# Side-chain replacements in a minibinder against a Spirosoma DUF3850 protein

The target was a DUF3850 domain-containing protein from Spirosoma: MPEPTPKPRHKLKCLPEFFQEVKAGYKGFECRLNDRNYQVGDELLLEEWSEESGYSGDSVLVDVAYVLPGGQFGIEPGYCVMSIVWSINLDFNKFLYEEGPEHEDGFPITTFCG

The starting design was a helical minibinder of 69 residues: SFRAMRKHLSDLLNNLDVNSRRLRSRSLIRRAASLKRRLRRARTYDDLDEIYDDANELLEDVKEAMRAQ

A model of the two together, with the target as the first chain:
């Protein structure tokens, strides 16, 4: 019985309007060209990005819970729609170790890493 | 940083609140609200870590309730 392989984590640019809806919990899906053979159990690191501003530095990690292949329901062949939910597996410790120096008055010099 | 960790927790709890309300679950809604109140009072990394552990437990319960729909 073969050991299961670790599920990949895919980095994806996400336009601010859609990113904010995913983060808020209102948008539970992603529709993408399936150039990465997305599978249930894969992780998506959605990175907020726009052509105008580039990466904001904010991100959300989600799990792929279901994959609907394209070529049906008006979805272009080669695309897919993925059901997504927030992932538990985000490494919370990165917030502890990426803190910049703090000022005496309590204003930290903070570097956010997503 | 404390601020970044607090922001991450705030975003997670808002998401859980939205989904708990979509599920119309009074118990999940109350748990999300309680965690939000605890987050507003949090002062230390230990406070945030406790809230994070409880928030992840709530996330699992929300996911399970969603599957039962």
């Amino acid at each position: 019985m073969p050991e299961p392989t670790p599920k990949p984590r895919h980095k994806l640019k996400c336009l601010p309007e859609f990113f904010q809806e995913v983060k808020a919990g209102y948008k539970g899906f992603e529709c993408r060209l399936n150039d990465r053979n997305y599978q249930v159990g894969d992780e998506l690191l959605l990175e907020e990005w726009s052509e105008e501003s580039g990466y904001s530095g904010d991100s959300v990690l989600v799990d792929v819970a279901y994959v609907l292949p394209g070529g049906q329901f008006g979805i272009e062949p080669g695309y897919c729609v993925m059901s997504i939910v927030w992932s538990i597996n985000l490494d919370f410790n990165k917030f502890l170790y990426e803190e910049g120096p703090e000022h005496e008055d309590g204003f930290p010099i903070t570097t956010f890493c997503g | 940083s404390f601020r970044a960790m607090r922001k991450h927790l705030s975003d997670l709890l808002n998401n859980l609140d939205v989904n708990s309300r979509r599920l119309r679950s009074r118990s999940l809604i109350r748990r999300a609200a309680s965690l939000k109140r605890r987050l507003r009072r949090a002062r230390t990394y230990d406070d945030l870590d406790e809230i994070y552990d409880d928030a992840n437990e709530l996330l699992e319960d929300v996911k399970e309730a969603m599957r039962a729909q």

All structures and binding effects here were computed, and only experiments could confirm them.

The binder met the target with helices 1 and 3. Along helix 1, Ala4, Met5, His8 and Leu12 covered a hydrophobic surface made of target Trp86, Leu90, Phe92 and Phe95. Binder Lys7 and Asp11 formed salt bridges with target Asp58 and Lys23, respectively, while binder Asn15, Val18 and Arg22 followed the target from Val22 to Tyr26. From helix 3, Tyr52 lay against target Phe92, Leu59 rested on target Trp86 and Ile88, and Lys63 paired with target Asp63.

Step 1. Asn15→Trp, in helix 1, gave a large predicted gain and became the running best. The asparagine had hydrogen-bonded to the backbone of target Val22 and Lys23 and touched Ala24 and Trp86. Tryptophan gave up those bonds and lay across target Gly25, Val85 and Trp86. Burying a broad ring was probably worth more here than polar bonds that must compete with water.

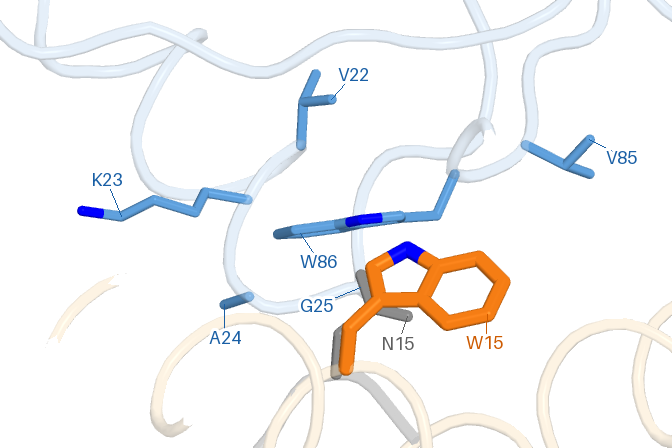
Asn15→Trp near target Lys23, Gly25, Val85 and Trp86, with the old side chain gray, the new one orange and target residues blue. Here and below, any dashes link polar atoms that lie close in one sampled model; the text follows the consensus of the predictions, so the two can differ.

Step 2. With Leu12→Ile in helix 1 and Glu60→Asp in helix 3, the design ranked far lower. Leu12 had rested on target Trp86, and Glu60 had only grazed target Ile88. Afterward, the binder could not be placed reliably. Isoleucine branches nearer the backbone and may fit the ring poorly, but the two effects were not separated.

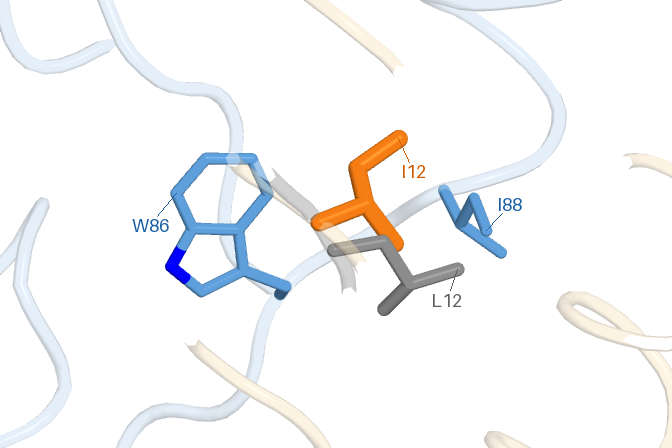
Leu12→Ile, shown with target Trp86 and Ile88.

Step 3. Leu9→Tyr and Asp11→Ser, both in helix 1, were computed to be highly unfavorable. Leu9 had brushed target Phe92, while Asp11 had lain against target Lys23 in a salt bridge. No dependable arrangement of the complex emerged. Serine cannot supply the negative charge, though the bulkier tyrosine may also have contributed.

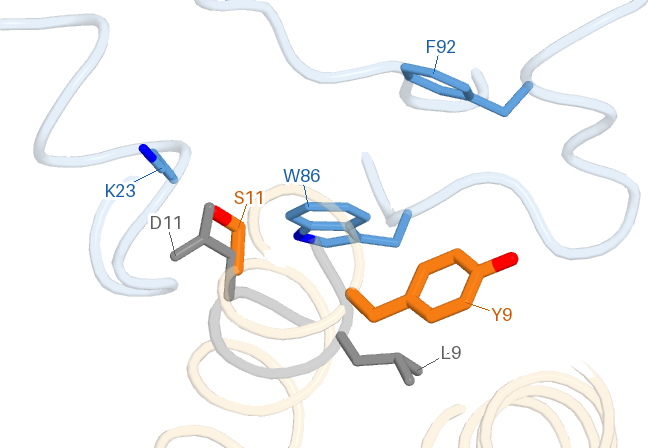
Asp11→Ser and Leu9→Tyr with target Lys23, Trp86 and Phe92.

Step 4. Asp11→Ala alone was predicted to bind far worse, and the binder's placement was again uncertain. The aspartate had been close to a like charge, target Asp58, so removing it might have seemed helpful. This isolated replacement suggests that its pairing with target Lys23 outweighed any such repulsion.

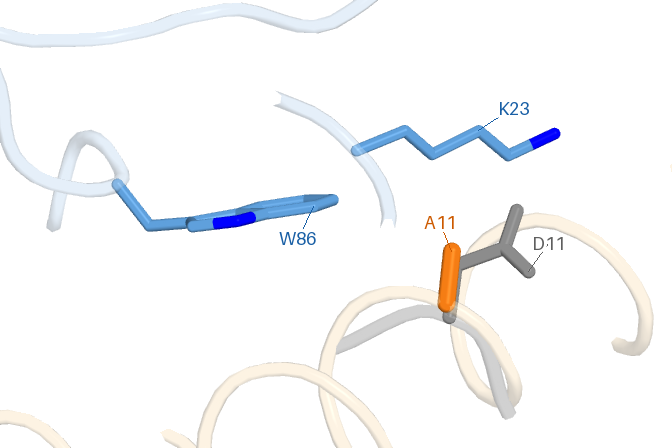
Asp11→Ala beside target Lys23 and Trp86.

Step 5. A large predicted loss followed Leu9→Met and Arg22→Trp in helix 1. Neither new side chain held a lasting contact, so the light touch on target Phe92 and the arginine's hydrogen bond to the target Gly25 backbone disappeared. The binder shifted, bringing its Met66 onto target Val85. The missing hydrogen bond is a plausible cause, although it was not tested alone.

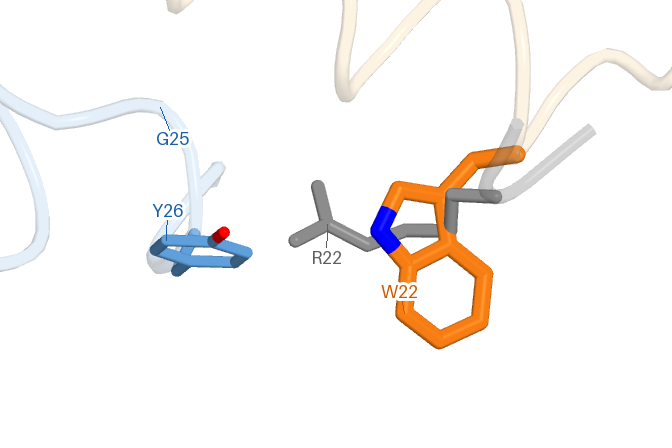
Arg22→Trp with target Gly25 and Tyr26.

Step 6. Ala4→Ser and Asn19→Gln in helix 1, with Lys63→Arg in helix 3, ranked higher, and all three entered the running best. The longer Gln19 hydrogen-bonded to the backbone of target Gly25, which asparagine had scarcely reached. Arg63 kept the lysine's salt bridge to target Asp63, bond to the Trp86 backbone and contact with Val85, and added target Ile88. Ser4 lost the alanine's contact with target Phe95. As the binder moved, its Asn56 met target Leu90, while its Met5 and His8 lost hydrophobic contacts. The additions at 19 and 63 may have outweighed those losses, but no replacement can be credited individually.

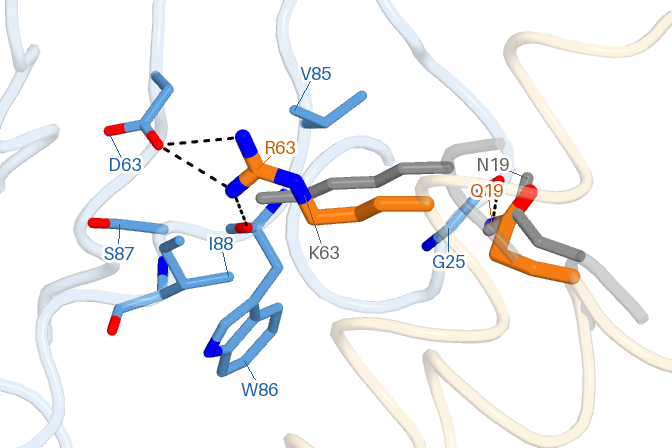
Lys63→Arg and Asn19→Gln with target Gly25, Asp63, Trp86 and Ile88.

Step 7. Leu12→Val was expected to make a much weaker binder. Valine still touched target Trp86 and even added Leu90, so the contacts do not explain the result. Like the isoleucine tried earlier, it is β-branched and less suited to a helix than leucine, which may have mattered.

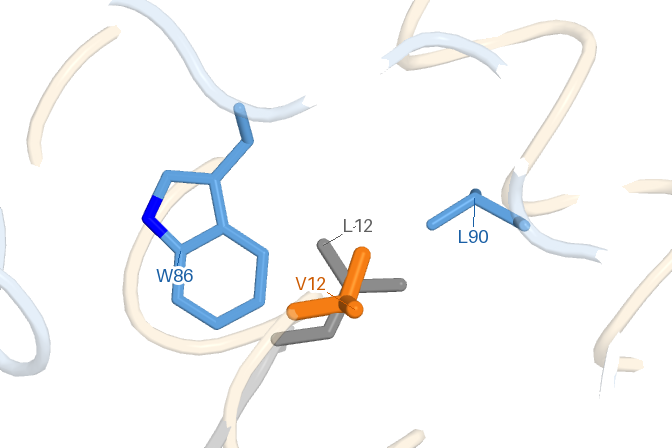
Leu12→Val beside target Trp86 and Leu90.

Step 8. Met5→Gln and His8→Tyr, early in helix 1, were computed to be favorable and were carried forward. In the previous running best, Met5 had no persistent partner and His8 touched only target Tyr97. Gln5 now lay against target Phe92 and Leu96 and hydrogen-bonded to Asn93. Tyr8 hydrogen-bonded to target Trp86 and nestled among Trp86, Phe92, Phe95 and Leu96. Binder Leu9 also settled on target Phe92 and binder Tyr52 bonded to that residue's backbone, though binder Asn56 left target Leu90. Together, the replacements seem to have covered the aromatic patch better while finding partners for their polar groups.

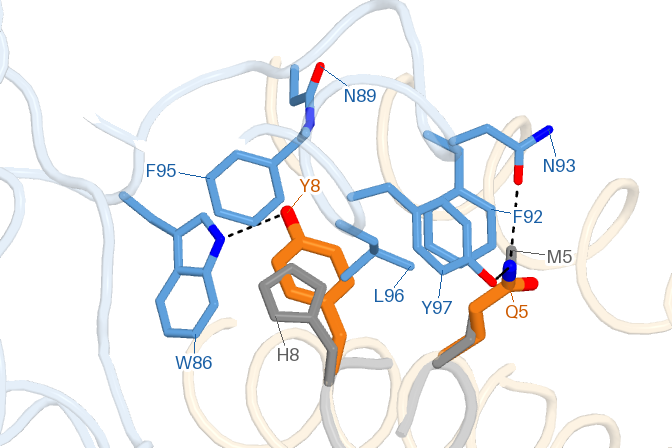
His8→Tyr and Met5→Gln with target Trp86, Phe92, Asn93, Phe95 and Leu96.

Step 9. The design with Asn14→Ser in helix 1 and Arg63→Trp was predicted to bind worse. Position 14 only skimmed target Ala24 with either side chain. Trp63 kept the bond to the target Trp86 backbone and lay on target Asp63, Val85 and Ile88, but could not form a salt bridge. Binder Tyr52 and Asn56 also lost bonds to the target backbone at Phe92 and Asn89. Extra packing apparently did not compensate for these polar interactions.

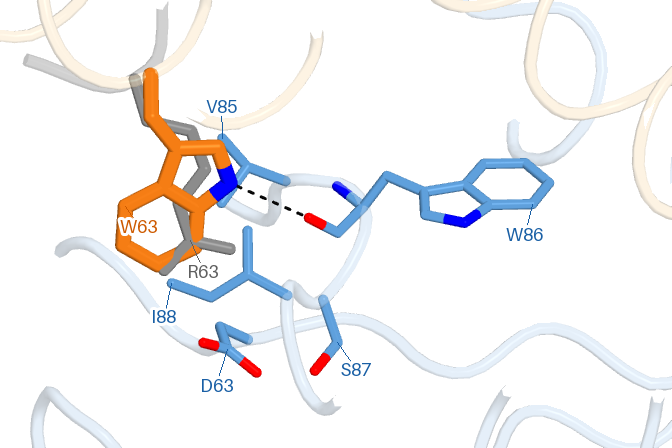
Arg63→Trp with target Asp63, Val85, Trp86 and Ile88.

Step 10. On its own, Arg63→Asn brought a large predicted loss. The short, neutral amide lost the salt bridge and backbone bond and hardly reached target Val85, Trp86 and Ile88. The binder also repositioned, drawing its Gln5 and Tyr8 off target Phe92. Position 63 thus appears to need reach, and probably positive charge as well.

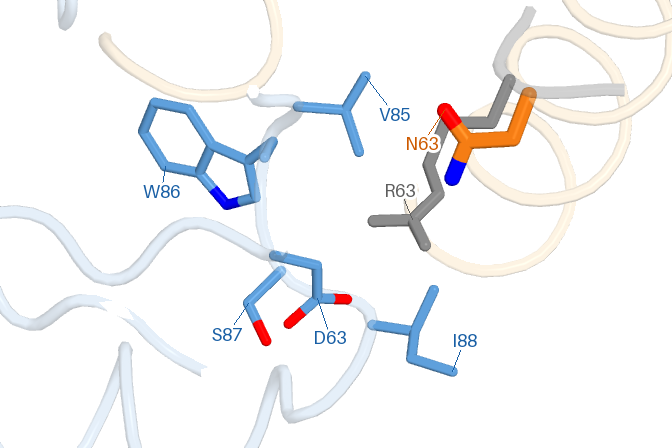
Arg63→Asn near target Asp63, Val85, Trp86 and Ile88.

Step 11. Two reversions, Ser4→Ala and Gln5→Met, combined with Tyr52→Arg in helix 3, ranked lower. Position 4 had no stable contact either way. Met5 traded the glutamine's packing and hydrogen bond for a glancing touch on target Tyr97. Tyr52 had rested on target Phe92 and bonded to the backbone of Asn89 and Phe92, whereas arginine found no regular partner. Either position 5 or 52 could account for the decline.

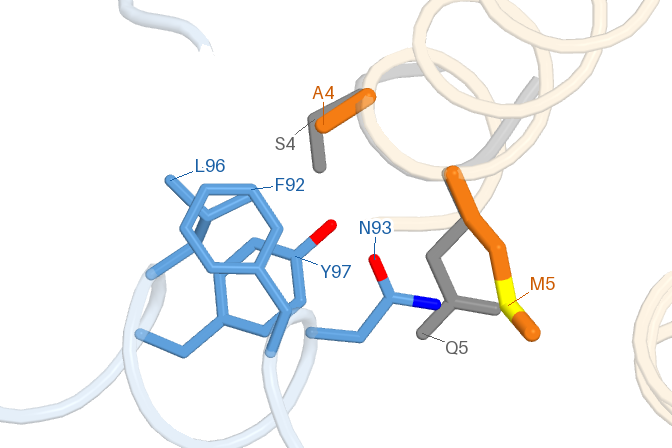
Gln5→Met and Ser4→Ala with target Phe92, Asn93, Leu96 and Tyr97.

Step 12. Val18→His in helix 1, with Leu59→Tyr and Arg63→Phe in helix 3, was computed to be strongly unfavorable. His18 stayed on target Gly25 and Tyr26, and Tyr59 stayed on target Trp86 and Ile88 while adding a bond to the Trp86 backbone. Phe63, however, kept none of the arginine's interactions, and binder Gln5, Tyr8 and Trp15 each lost some packing. Position 63 is a likely contributor, given step 10.

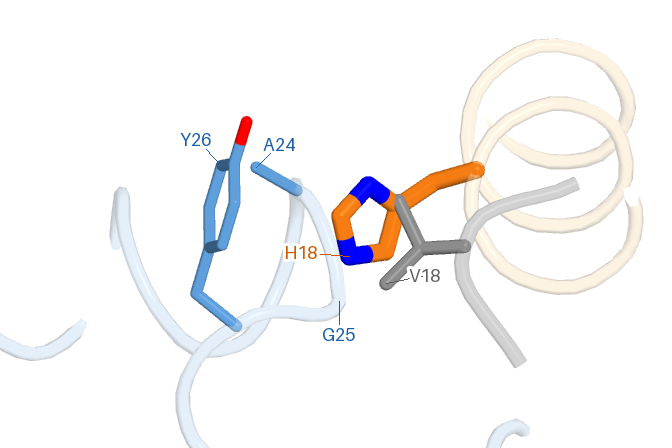
Val18→His with target Ala24, Gly25 and Tyr26.

Step 13. Tyr8→Thr in helix 1 and Asn56→Arg in helix 3 ranked about level with the running best and were not kept. Thr8 left the aromatic patch and touched target Asn93. Arg56 exchanged a bond to the target Asn89 backbone for one to Ile88 and lay against target Leu90. The binder slid so that its first residues engaged target Tyr97 and Glu98, while its Gln5 and Leu9 left target Phe92. The new contacts may have offset the lost ones.

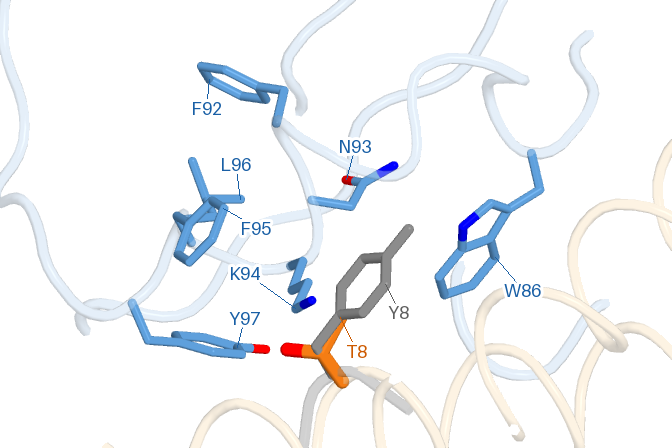
Tyr8→Thr with target Trp86, Phe92, Asn93 and Tyr97.

Step 14. Leu12→Asn, Tyr52→Phe and Leu59→Phe together were expected to give a far weaker binder. No trustworthy placement was found, so only the old contacts offer clues. Asparagine put a polar group where leucine had covered target Trp86, Phe52 lacked the hydroxyl for bonding to the target backbone, and Phe59 added bulk where leucine had met target Trp86 and Ile88. Any of these could have hurt.

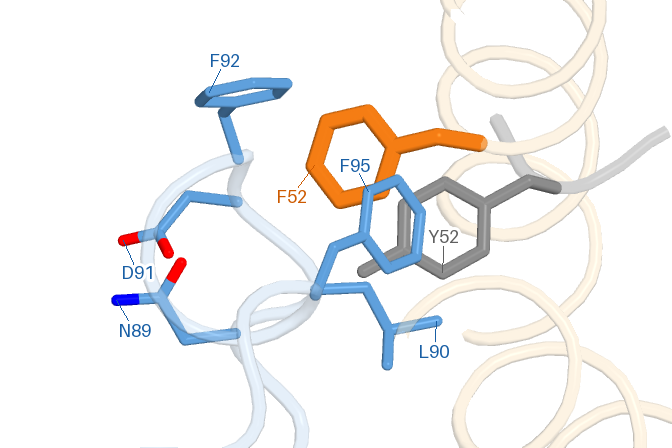
Tyr52→Phe with target Asn89, Leu90, Phe92 and Phe95.

Step 15. With Asp11→Asn, Asn14→Met and Arg63→Lys, the design was predicted to bind much worse. Asn11 touched target Lys23 and Trp86 and hydrogen-bonded to target Asp58, but the salt bridge was gone. Met14 remained marginal. Lys63 kept only the bond to the target Trp86 backbone, although lysine had paired with target Asp63 in the starting design. Losing both charge pairs probably mattered, and step 4 had already pointed to position 11.

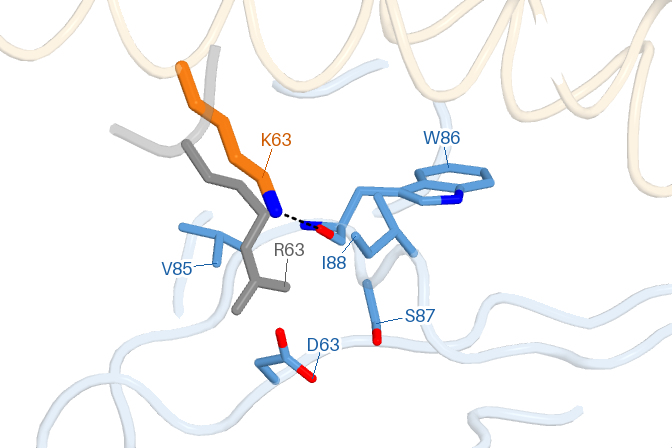
Arg63→Lys with target Asp63, Trp86 and Ile88.

Step 16. The single helix 1 replacement Lys7→Phe ranked far lower. Lysine had formed a salt bridge with target Asp58 despite the nearby positive charge of target Lys23. Phenylalanine made no sustained contact, and binder Tyr52 and Asn56 lost their bonds to the target Phe92 and Asn89 backbone. As at position 11, the charge pair seems to have been worth the neighboring repulsion.

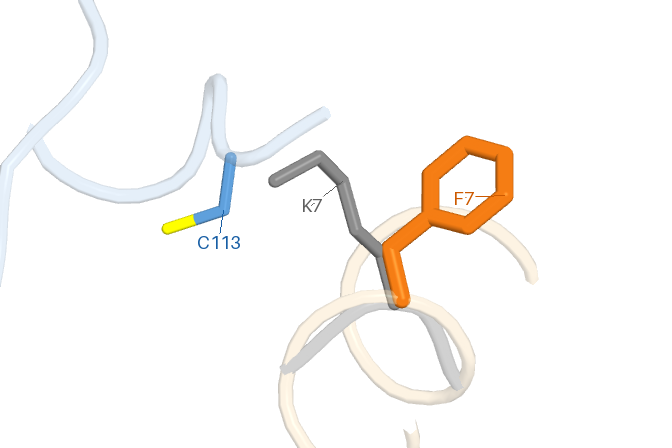
Lys7→Phe with target Cys113, the old binder overlaid on the new pose.

Step 17. Asp49→Ser, Tyr52→Phe and Leu59→Val, all in helix 3, produced a large predicted loss. Ser49 gave up only a faint contact with target Phe92. Phe52 lay against target Asn89 and Phe92 without the tyrosine's hydrogen bonds, and the shorter Val59 kept target Ile88 but no longer reached Trp86. The missing hydroxyl and reduced packing are both plausible causes, and neither was isolated.

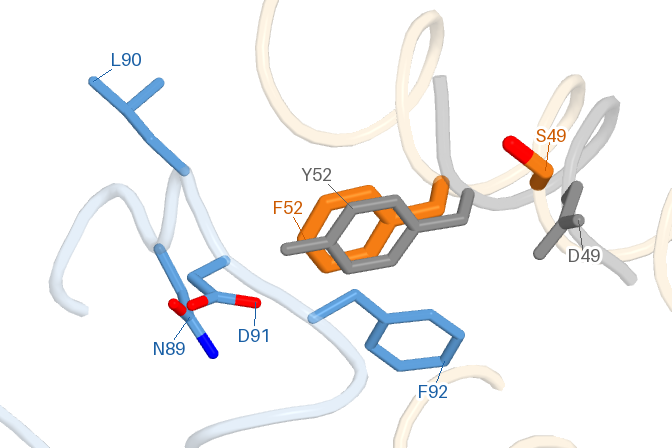
Tyr52→Phe and Asp49→Ser with target Asn89, Leu90, Asp91 and Phe92.

The overall best was the design from step 8, carrying Ala4→Ser, Met5→Gln, His8→Tyr, Asn15→Trp, Asn19→Gln and Lys63→Arg. It ranked far higher than the start, and its interface was predicted with confidence.

Its sequence was: SFRSQRKYLSDLLNWLDVQSRRLRSRSLIRRAASLKRRLRRARTYDDLDEIYDDANELLEDVREAMRAQ

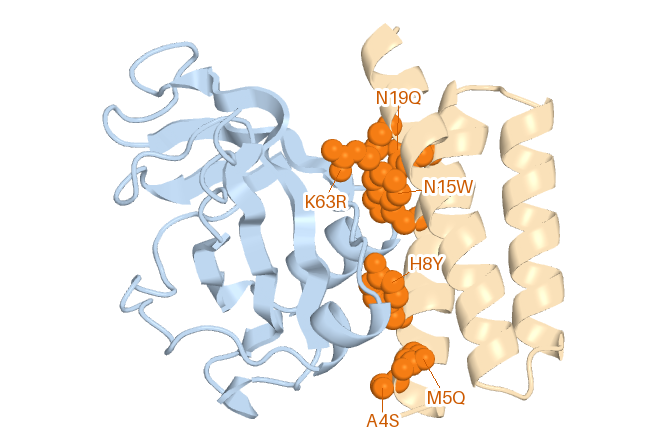
The final complex, with the target pale blue, the binder pale orange and side chains that differ from the start as orange spheres.

Against this target, the predictions favor hydrophobic cover around target Trp86, flanked by complementary charges. The clearest evidence, from single replacements, supports binder Trp15 and Leu12 against that ring, Lys7 opposite target Asp58, Asp11 opposite target Lys23, and a long, positive Arg63 reaching target Asp63.

Combined replacements give more tentative support to binder Leu59 on target Trp86 and Ile88, and to binder Gln19 and Arg22 as hydrogen-bond donors to the target Gly25 backbone. Around target Phe92, the predictions favor side chains that both pack and hydrogen-bond, namely binder Gln5, Tyr8 and Tyr52, although Thr8 with Arg56 ranked about as well. They argue against neutralizing the salt bridges, putting β-branched or polar residues at binder position 12, and swapping the charged side chains at 7, 22 or 63 for aromatic ones.